Mutational analysis of a minibinder against flavodoxin

The target is a bacterial flavodoxin, with the sequence: MNHAVVYLTKTGHSKKIASAIASALSLSALDIKTRPAIGEVDLLFIVGGLYGKQSDPMMLEFVKGLSPKQIKKAVLVTSSANGSLKQAAVRTALESRGIQVAPEEYCCKGSFLFFFLGHPNSEEIEGAVSFSKSFLTRD

The starting binder has the sequence: DEDEKFFTRDNLKEMVEDYRKIFKKNPGYSKEERLKIAFAQIYLMLGGDEEKAKKLFKKFKKVLNQ

Modelled complex:
Amino acid sequence: MNHAVVYLTKTGHSKKIASAIASALSLSALDIKTRPAIGEVDLLFIVGGLYGKQSDPMMLEFVKGLSPKQIKKAVLVTSSANGSLKQAAVRTALESRGIQVAPEEYCCKGSFLFFFLGHPNSEEIEGAVSFSKSFLTRD
Amino acid sequence: DEDEKFFTRDNLKEMVEDYRKIFKKNPGYSKEERLKIAFAQIYLMLGGDEEKAKKLFKKFKKVLNQ
Repeated sequence: MNHAVVYLTKTGHSKKIASAIASALSLSALDIKTRPAIGEVDLLFIVGGLYGKQSDPMMLEFVKGLSPKQIKKAVLVTSSANGSLKQAAVRTALESRGIQVAPEEYCCKGSFLFFFLGHPNSEEIEGAVSFSKSFLTRD
Repeated sequence: DEDEKFFTRDNLKEMVEDYRKIFKKNPGYSKEERLKIAFAQIYLMLGGDEEKAKKLFKKFKKVLNQ
């Protein structure tokens, strides 16, 4: 019923991905830097990038303020230079708050400094959209 | 090992292509400066694992010299 898409970005990649997902869901992507009020949602899509192998501490702070009464299920959408790294610290923080997190996590490449400059590409962004939409038909 | 994806031939070729693009647009760097910058970025990309960074950098240089 109610869904939300949040992101944190250093280079604009997570914003690009989050905006595509949100648009497909008829939502606006919310930048966690604005300290958005999420409310009660059935699915919270959390779009984040990894710098090296680490999530940004601001993303970790944001998720530690969430509660299981507020968020029924979180879904992680992740970019990294590796293309396969996951937001493991974010997942752990959500689970420690008692929030259910989807075991499936979408991962794609994103640029790192001057490496992988063409990522995320349109196919990767479309993949994130298709992945995210698949949760709407499950529940 | 999650970092195995960096060591594939396709991934190394993409890294070399991006290296060439950036320094073509920024020609004021010597070859030694370019390689130093590339190593630093590989090191950070691998989360500060120096031994793994040296291994990836060696393979990167091998592809760069082809």

All structures and outcomes here are computed, with no laboratory measurement behind them.

Trial 1. K31E/Q41A/L56I/V63I is predicted to leave the complex about as stable as before, so the starting design remains the running best. Only Q41, in binder helix 3, has steady target contacts: it packs against target L113, F114 and F115 and hydrogen-bonds to the F114 backbone. Alanine retains only the packing on the two phenylalanines. Elsewhere, binder E2 and K5 lose contacts, while binder E14 gains a salt bridge to target K109 and binder M45 reaches target F115, so gains and losses may cancel.

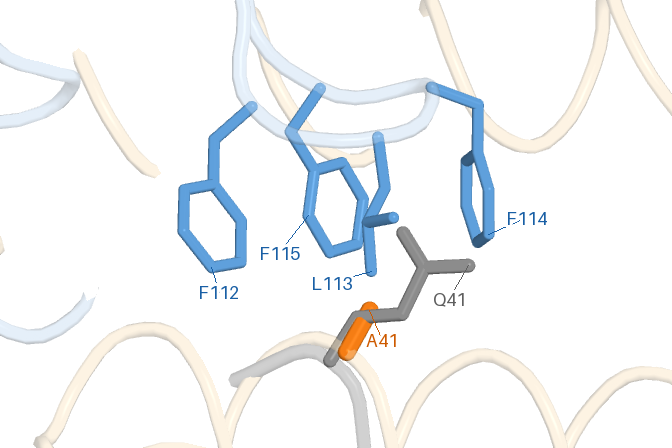
Q41A beside target F112, L113, F114 and F115, with the old side chain in gray, the new one in orange and target residues in blue. In every panel, a dashed line is a polar contact in that particular model; the text goes by what most predictions agree on, which may be fewer bonds.

Trial 2. F6I appears, in the prediction, to compromise binding. F6, in binder helix 1, rests against target A81, N82 and F116. The variant cannot be placed reliably, but a smaller, branched side chain probably covers this patch less well than a flat ring.

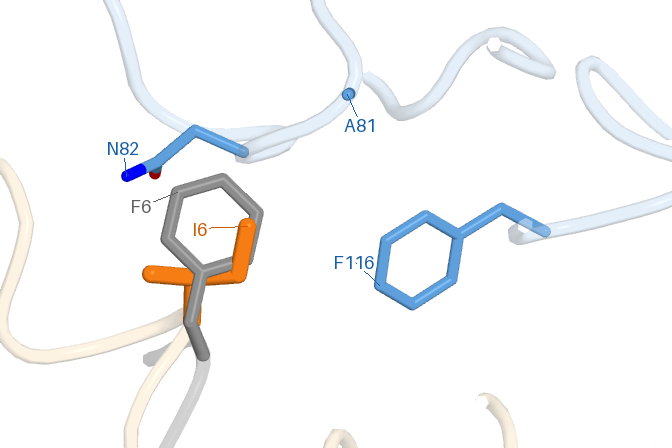
F6I beside target A81, N82 and F116.

Trial 3. The predicted consequence of M15Q/I22K/A38M/I42A is greatly weakened binding. Binder M15 packs against target F115 and F116, I22 against target F114, and I42 against target F115, while A38 only grazes F114 and F115. No dependable structure emerges. Adding polarity and charge while redistributing bulk plausibly spoils the hydrophobic surface around these rings, though no one mutation can be blamed.

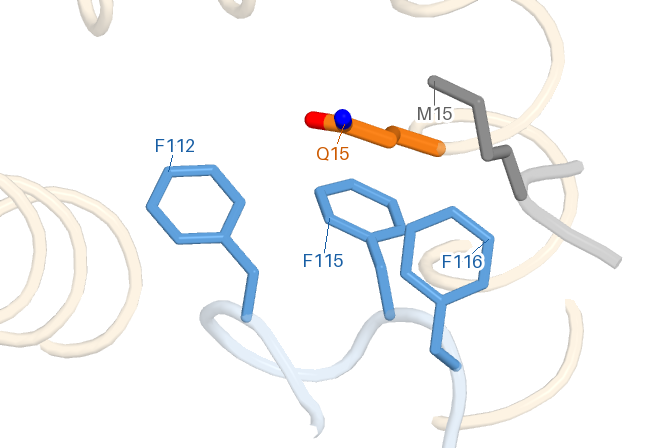
M15Q beside target F112, F115 and F116.

Trial 4. Within the binder, D18Y/M45L/L46W/F60L sharply decreases predicted affinity. Binder D18 hydrogen-bonds to the backbone of target F116 and L117, M45 lies against target A81, F112 and F116, and F60 meets target F115; L46 is at the fringe, near target K53. The new arrangement is uncertain. Loss of the carboxylate, shorter side chains at 45 and 60, and crowding by tryptophan could each contribute.

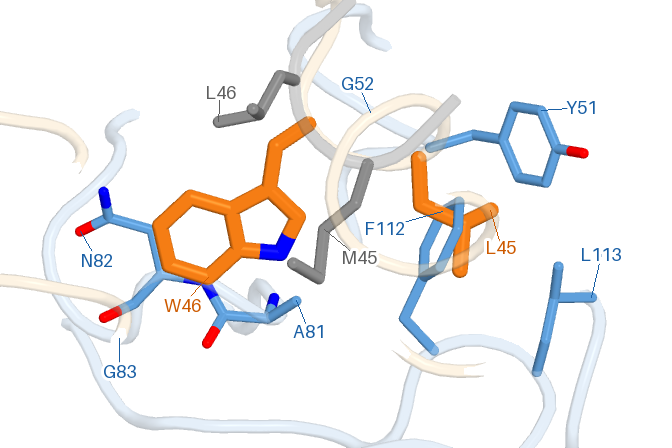
M45L and L46W, overlaid on the earlier design's pose, near target Y51, G52, A81 and F112.

Trial 5. Relative to the running best, E2F seems to disfavor formation of the modelled complex. E2, near the binder's N-terminus, packs against target L85 and makes a backbone-mediated hydrogen bond with target N82. A ring might seem a good partner for leucine, but the variant has no well-defined placement, and the contacts do not explain the loss.

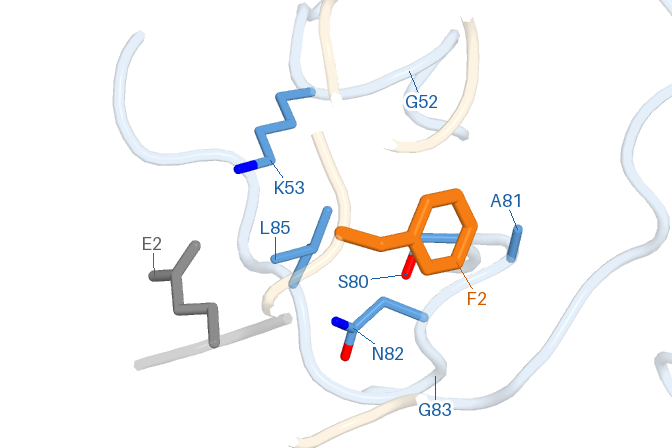
E2F, overlaid on the earlier design's pose, near target K53, N82 and L85.

Trial 6. If N11G/E14M/I42N/L46M is made, the binder is expected to bind worse. N11, in the loop between binder helices 1 and 2, hydrogen-bonds to target K109, and E14 to target H119; both also touch target F116. The new side chains cannot form the same bonds, and I42N puts a polar amide where isoleucine met target F115. With the binding geometry unresolved, these remain candidate causes.

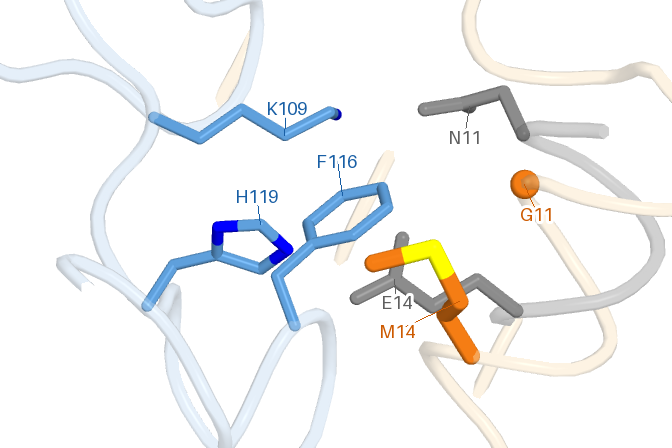
E14M and N11G, overlaid on the earlier design's pose, near target K109, F116 and H119.

Trial 7. D3Q destabilizes the predicted complex. D3, in binder helix 1, forms a salt bridge with target K53. Glutamine is longer and uncharged, so loss of that pairing is a likely cause, although the variant's own contacts cannot be established.

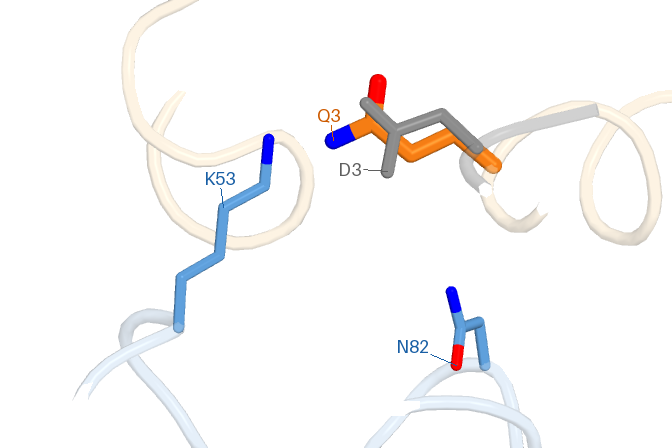
D3Q beside target K53 and N82.

Trial 8. I22F appears to boost predicted binding, and the variant becomes the running best. Position 22, in binder helix 2, packs against target F114 both before and after. Since the partner is unchanged, the gain probably comes from a broader, aromatic contact with this ring, which projects from a target loop.

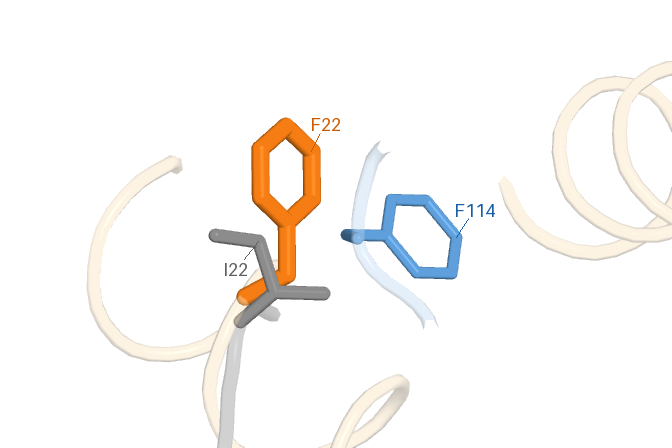
I22F beside target F114.

Trial 9. The computed consequence of E2D/F22N/F23H/I42A is much weaker binding. Binder F22 and F23 both pack against target F114 and become more polar, while I42A trims the side chain facing target F115. E2D shortens the residue beside target N82 and L85. No trustworthy pose results; erosion of the hydrophobic contacts is a reasonable explanation, but the mutations are not separated.

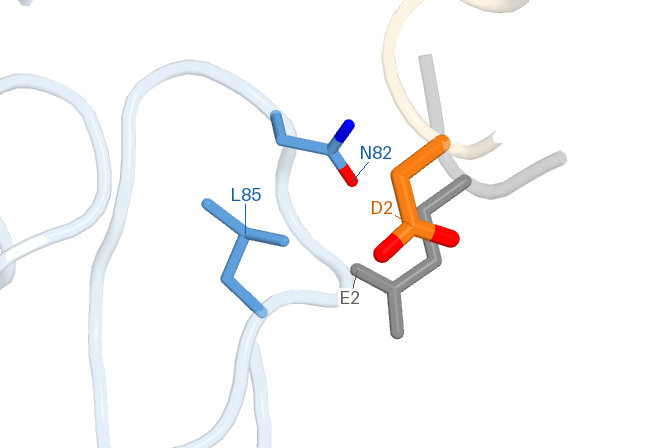
E2D beside target N82 and L85.

Trial 10. The D18E/F23L/Q41Y/L44I change greatly decreases the binder's predicted affinity, and its position on the target becomes uncertain. The substitutions lengthen binder D18, which bonds to the backbone of target F116 and L117, remove a ring from beside target F114, and alter the branching of binder L44 against target F112. Tyrosine at binder position 41 may also be too large for the space beside target L113, F114 and F115.

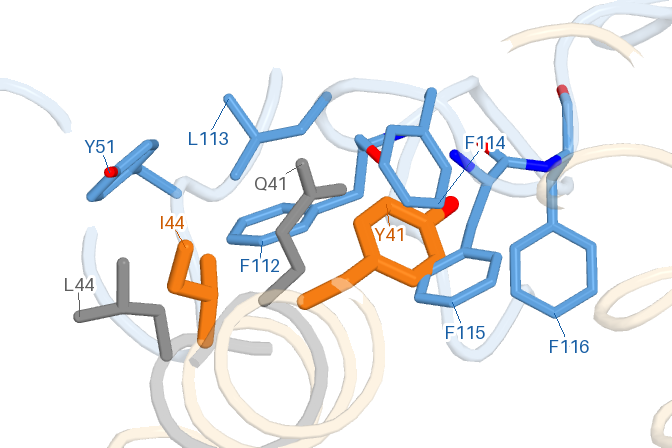
Q41Y and L44I, overlaid on the earlier design's pose, near target F112, L113, F114 and F115.

Trial 11. Compared with the running best, N11K seems to strongly disfavor complex formation in the prediction. Binder N11 hydrogen-bonds to target K109 and packs against target F116. Lysine cannot accept that bond and would bring two positive charges together. Such repulsion would fit the large loss, though there is no reliable structure to confirm it.

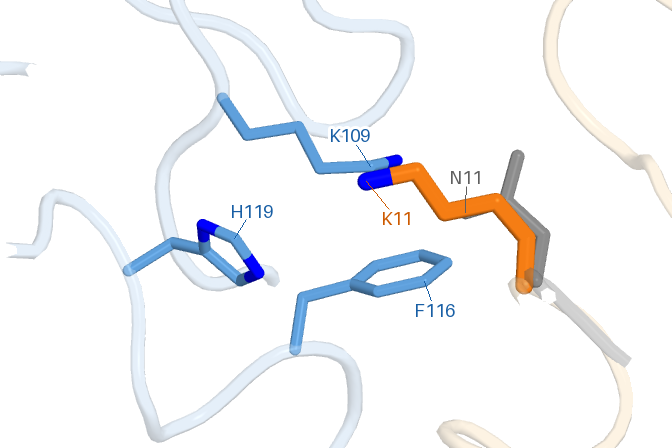
N11K, overlaid on the earlier design's pose, near target K109, F116 and H119.

Trial 12. With N11H/Y19H/L44V/L46A, the binder is expected to bind far worse. The asparagine bonded to target K109 is again replaced, and binder Y19, which touches target F114 in the starting design, becomes smaller and more polar. Binder L44 and L46 shrink beside target F112 and K53, respectively. The variant is not placed with confidence, and the cost cannot be apportioned.

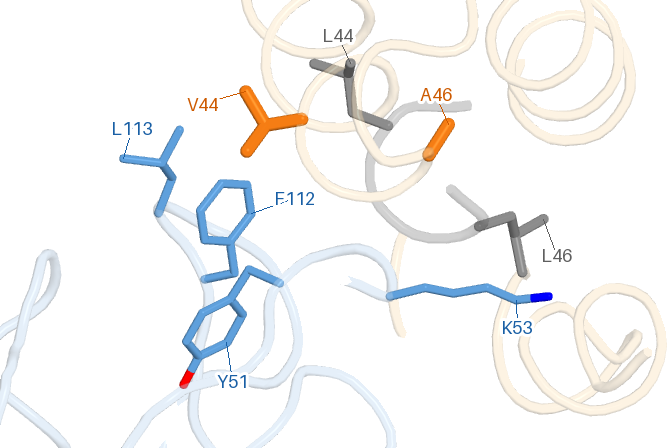
L44V and L46A near target Y51, K53, F112 and L113.

Trial 13. Q41V stabilizes the predicted complex and joins I22F in the running best. Valine gives up the hydrogen bond to the backbone of target F114, but keeps the packing against target L113, F114 and F115 and adds target F112. A compact hydrophobic residue seems to suit this site. That reading agrees with alanine reaching fewer partners in trial 1 and with possible crowding by tyrosine in trial 10, although both came with other mutations.

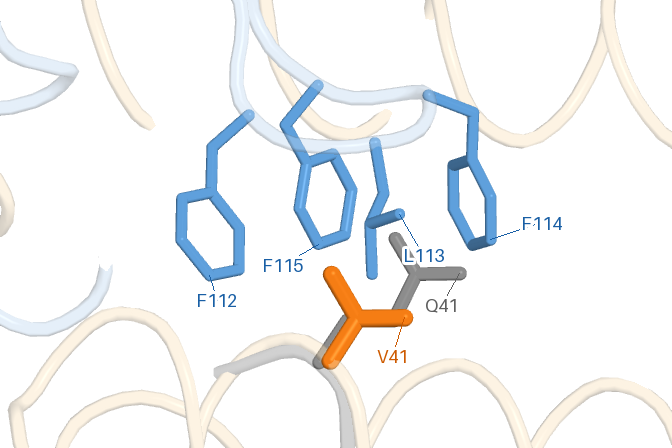
Q41V beside target F112, L113, F114 and F115.

Trial 14. L44A appears neutral for predicted binding and is not carried forward. Alanine in binder helix 3 still touches target F112, as leucine does, so a large side chain seems unnecessary here. Lost bulk at position 44 is therefore an unlikely explanation for trial 12.

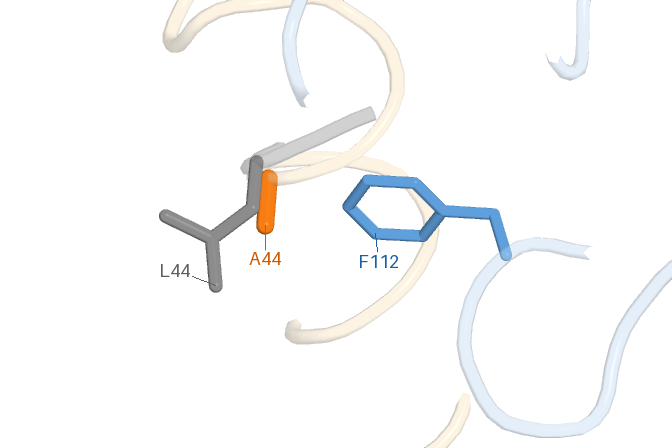
L44A beside target F112.

Trial 15. The predicted consequence of D3E is weakened binding. The negative charge is preserved, yet the salt bridge to target K53 disappears and glutamate finds no lasting partner. A new contact between binder M45 and target F115 does not compensate. The pairing evidently depends on side-chain length as well as charge.

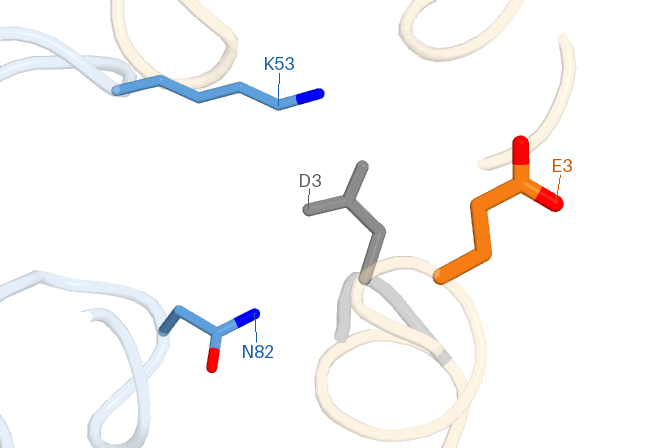
D3E beside target K53 and N82.

Trial 16. Within the binder, E2Q/F6W/L46E/F60Y decreases computed affinity. Binder Q2 still packs against target L85 but lacks the hydrogen bond to target N82, while W6 and Y60 keep the partners of the phenylalanines they replace. Binder E46 and E14 gain salt bridges to target K53 and K109, respectively, and binder M45 reaches target F115. These gains do not yield a better design, and the contacts offer no clear reason beyond the lost bond.

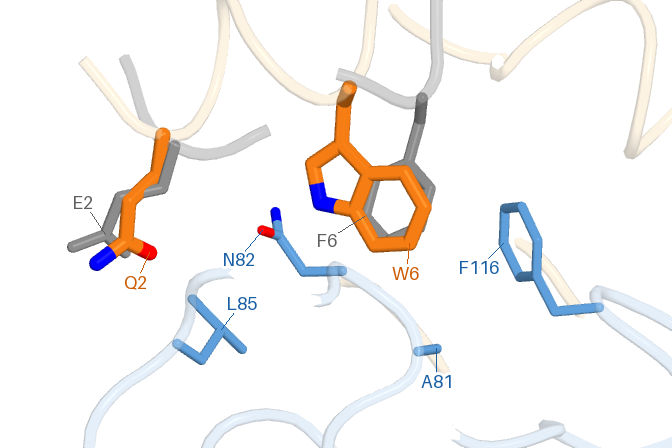
F6W and E2Q beside target A81, N82, L85 and F116.

Trial 17. Relative to the running best, D3L seems to strongly disfavor the modelled association. Leucine loses the salt bridge to target K53 and makes no stable contact in its place, and binder E2 loses its hydrogen bond to target N82. Together with D3Q and D3E, this suggests that aspartate helps hold the start of helix 1 in this pose, a role for which a nonpolar residue is especially ill suited.

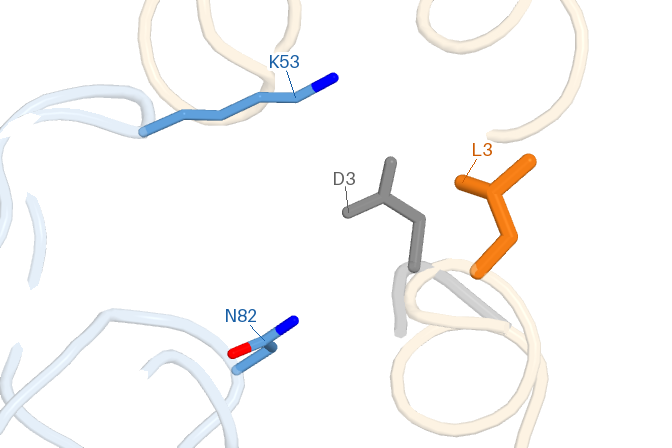
D3L beside target K53 and N82.

Trial 18. If L46D is made, the binder is predicted to bind worse. Like leucine, aspartate at this position in helix 3 only brushes target K53, so the added charge brings no salt bridge. Binder E2 loses its hydrogen bond to target N82, although binder M45 gains target F115. Aspartate's poor helix propensity may contribute, and the longer glutamate, which does reach the lysine in trial 16, also belongs to a variant with weaker predicted binding.

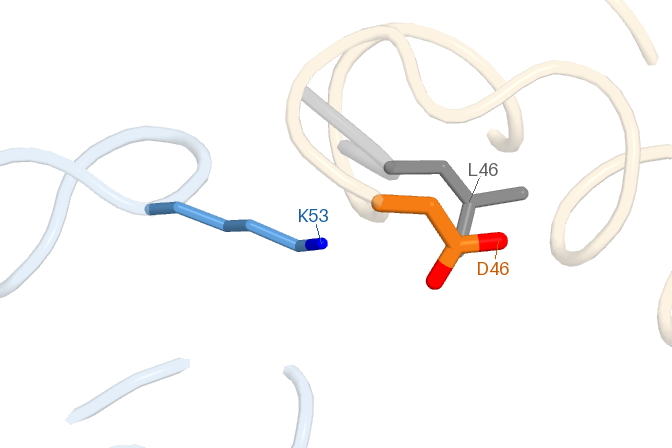
L46D beside target K53.

Trial 19. R9K/D10Y/L12P/K52L stabilizes the predicted complex, and all four mutations are retained. Binder positions 9 and 10 previously had no persistent contacts. Now K9 packs against target N82 and makes a backbone-mediated hydrogen bond with target K109, while Y10 covers target A81, N82 and F116, the patch originally held by binder F6. F6 leaves target A81, meets target K53 and L85, and forms a backbone hydrogen bond with target N82; binder E2 loses its contacts. Helix 1 thus appears to reseat, perhaps helped by P12, which makes no steady contact itself. In helix 4, K52L replaces a positive charge near target K53 with packing against that lysine. Both aromatic coverage and relief of repulsion may matter, but no variant isolates either.

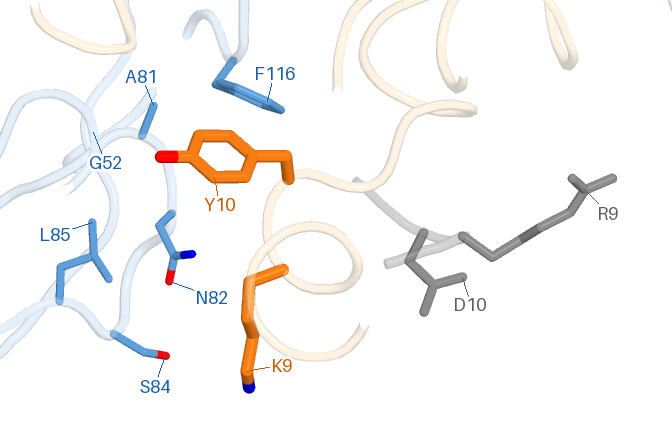
D10Y and R9K, with the old binder overlaid on the new pose, near target A81, N82, L85 and F116.

The best design overall carries R9K/D10Y/L12P/I22F/Q41V/K52L. It has a confidently modelled interface and is predicted to bind far better than the starting design. Its sequence is: DEDEKFFTKYNPKEMVEDYRKFFKKNPGYSKEERLKIAFAVIYLMLGGDEELAKKLFKKFKKVLNQ

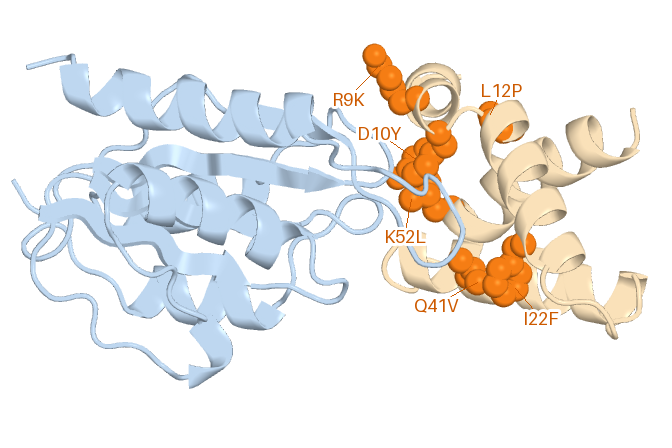
The whole final complex, with the target in pale blue, the binder in pale orange and side chains that differ from the start as orange spheres.

The predictions favor, above all, a hydrophobic surface fitted around the target loop from F112 to F116. Binder F22 and F23 meet target F114, while binder M15, I42 and F60 gather around target F115. Binder V41 touches target F112 through F115, and binder M45 spans target A81, F112, F115 and F116. The clearest single gains come from an aromatic ring at binder position 22 and a compact hydrophobic side chain at 41, whereas 44 tolerates alanine. Among the polar residues, binder D18 retains a hydrogen bond to the backbone of target F116.

Around target K53, A81, N82 and L85, the favored design places aromatic residues at binder positions 6 and 10, lysine at 9, and leucine at 52. Aspartate at 3 and asparagine at 11 are preferred to the alternatives tried, although that evidence precedes the rearrangement of helix 1 and neither is among the final contacts.

The predictions argue against isoleucine at binder position 6, phenylalanine at 2 and aspartate at 46. From combined mutations, they also caution against polar replacements facing target F114 and F115. A promising binder keeps those rings covered by close-fitting nonpolar side chains and avoids placing positive charge directly against target K53 or K109.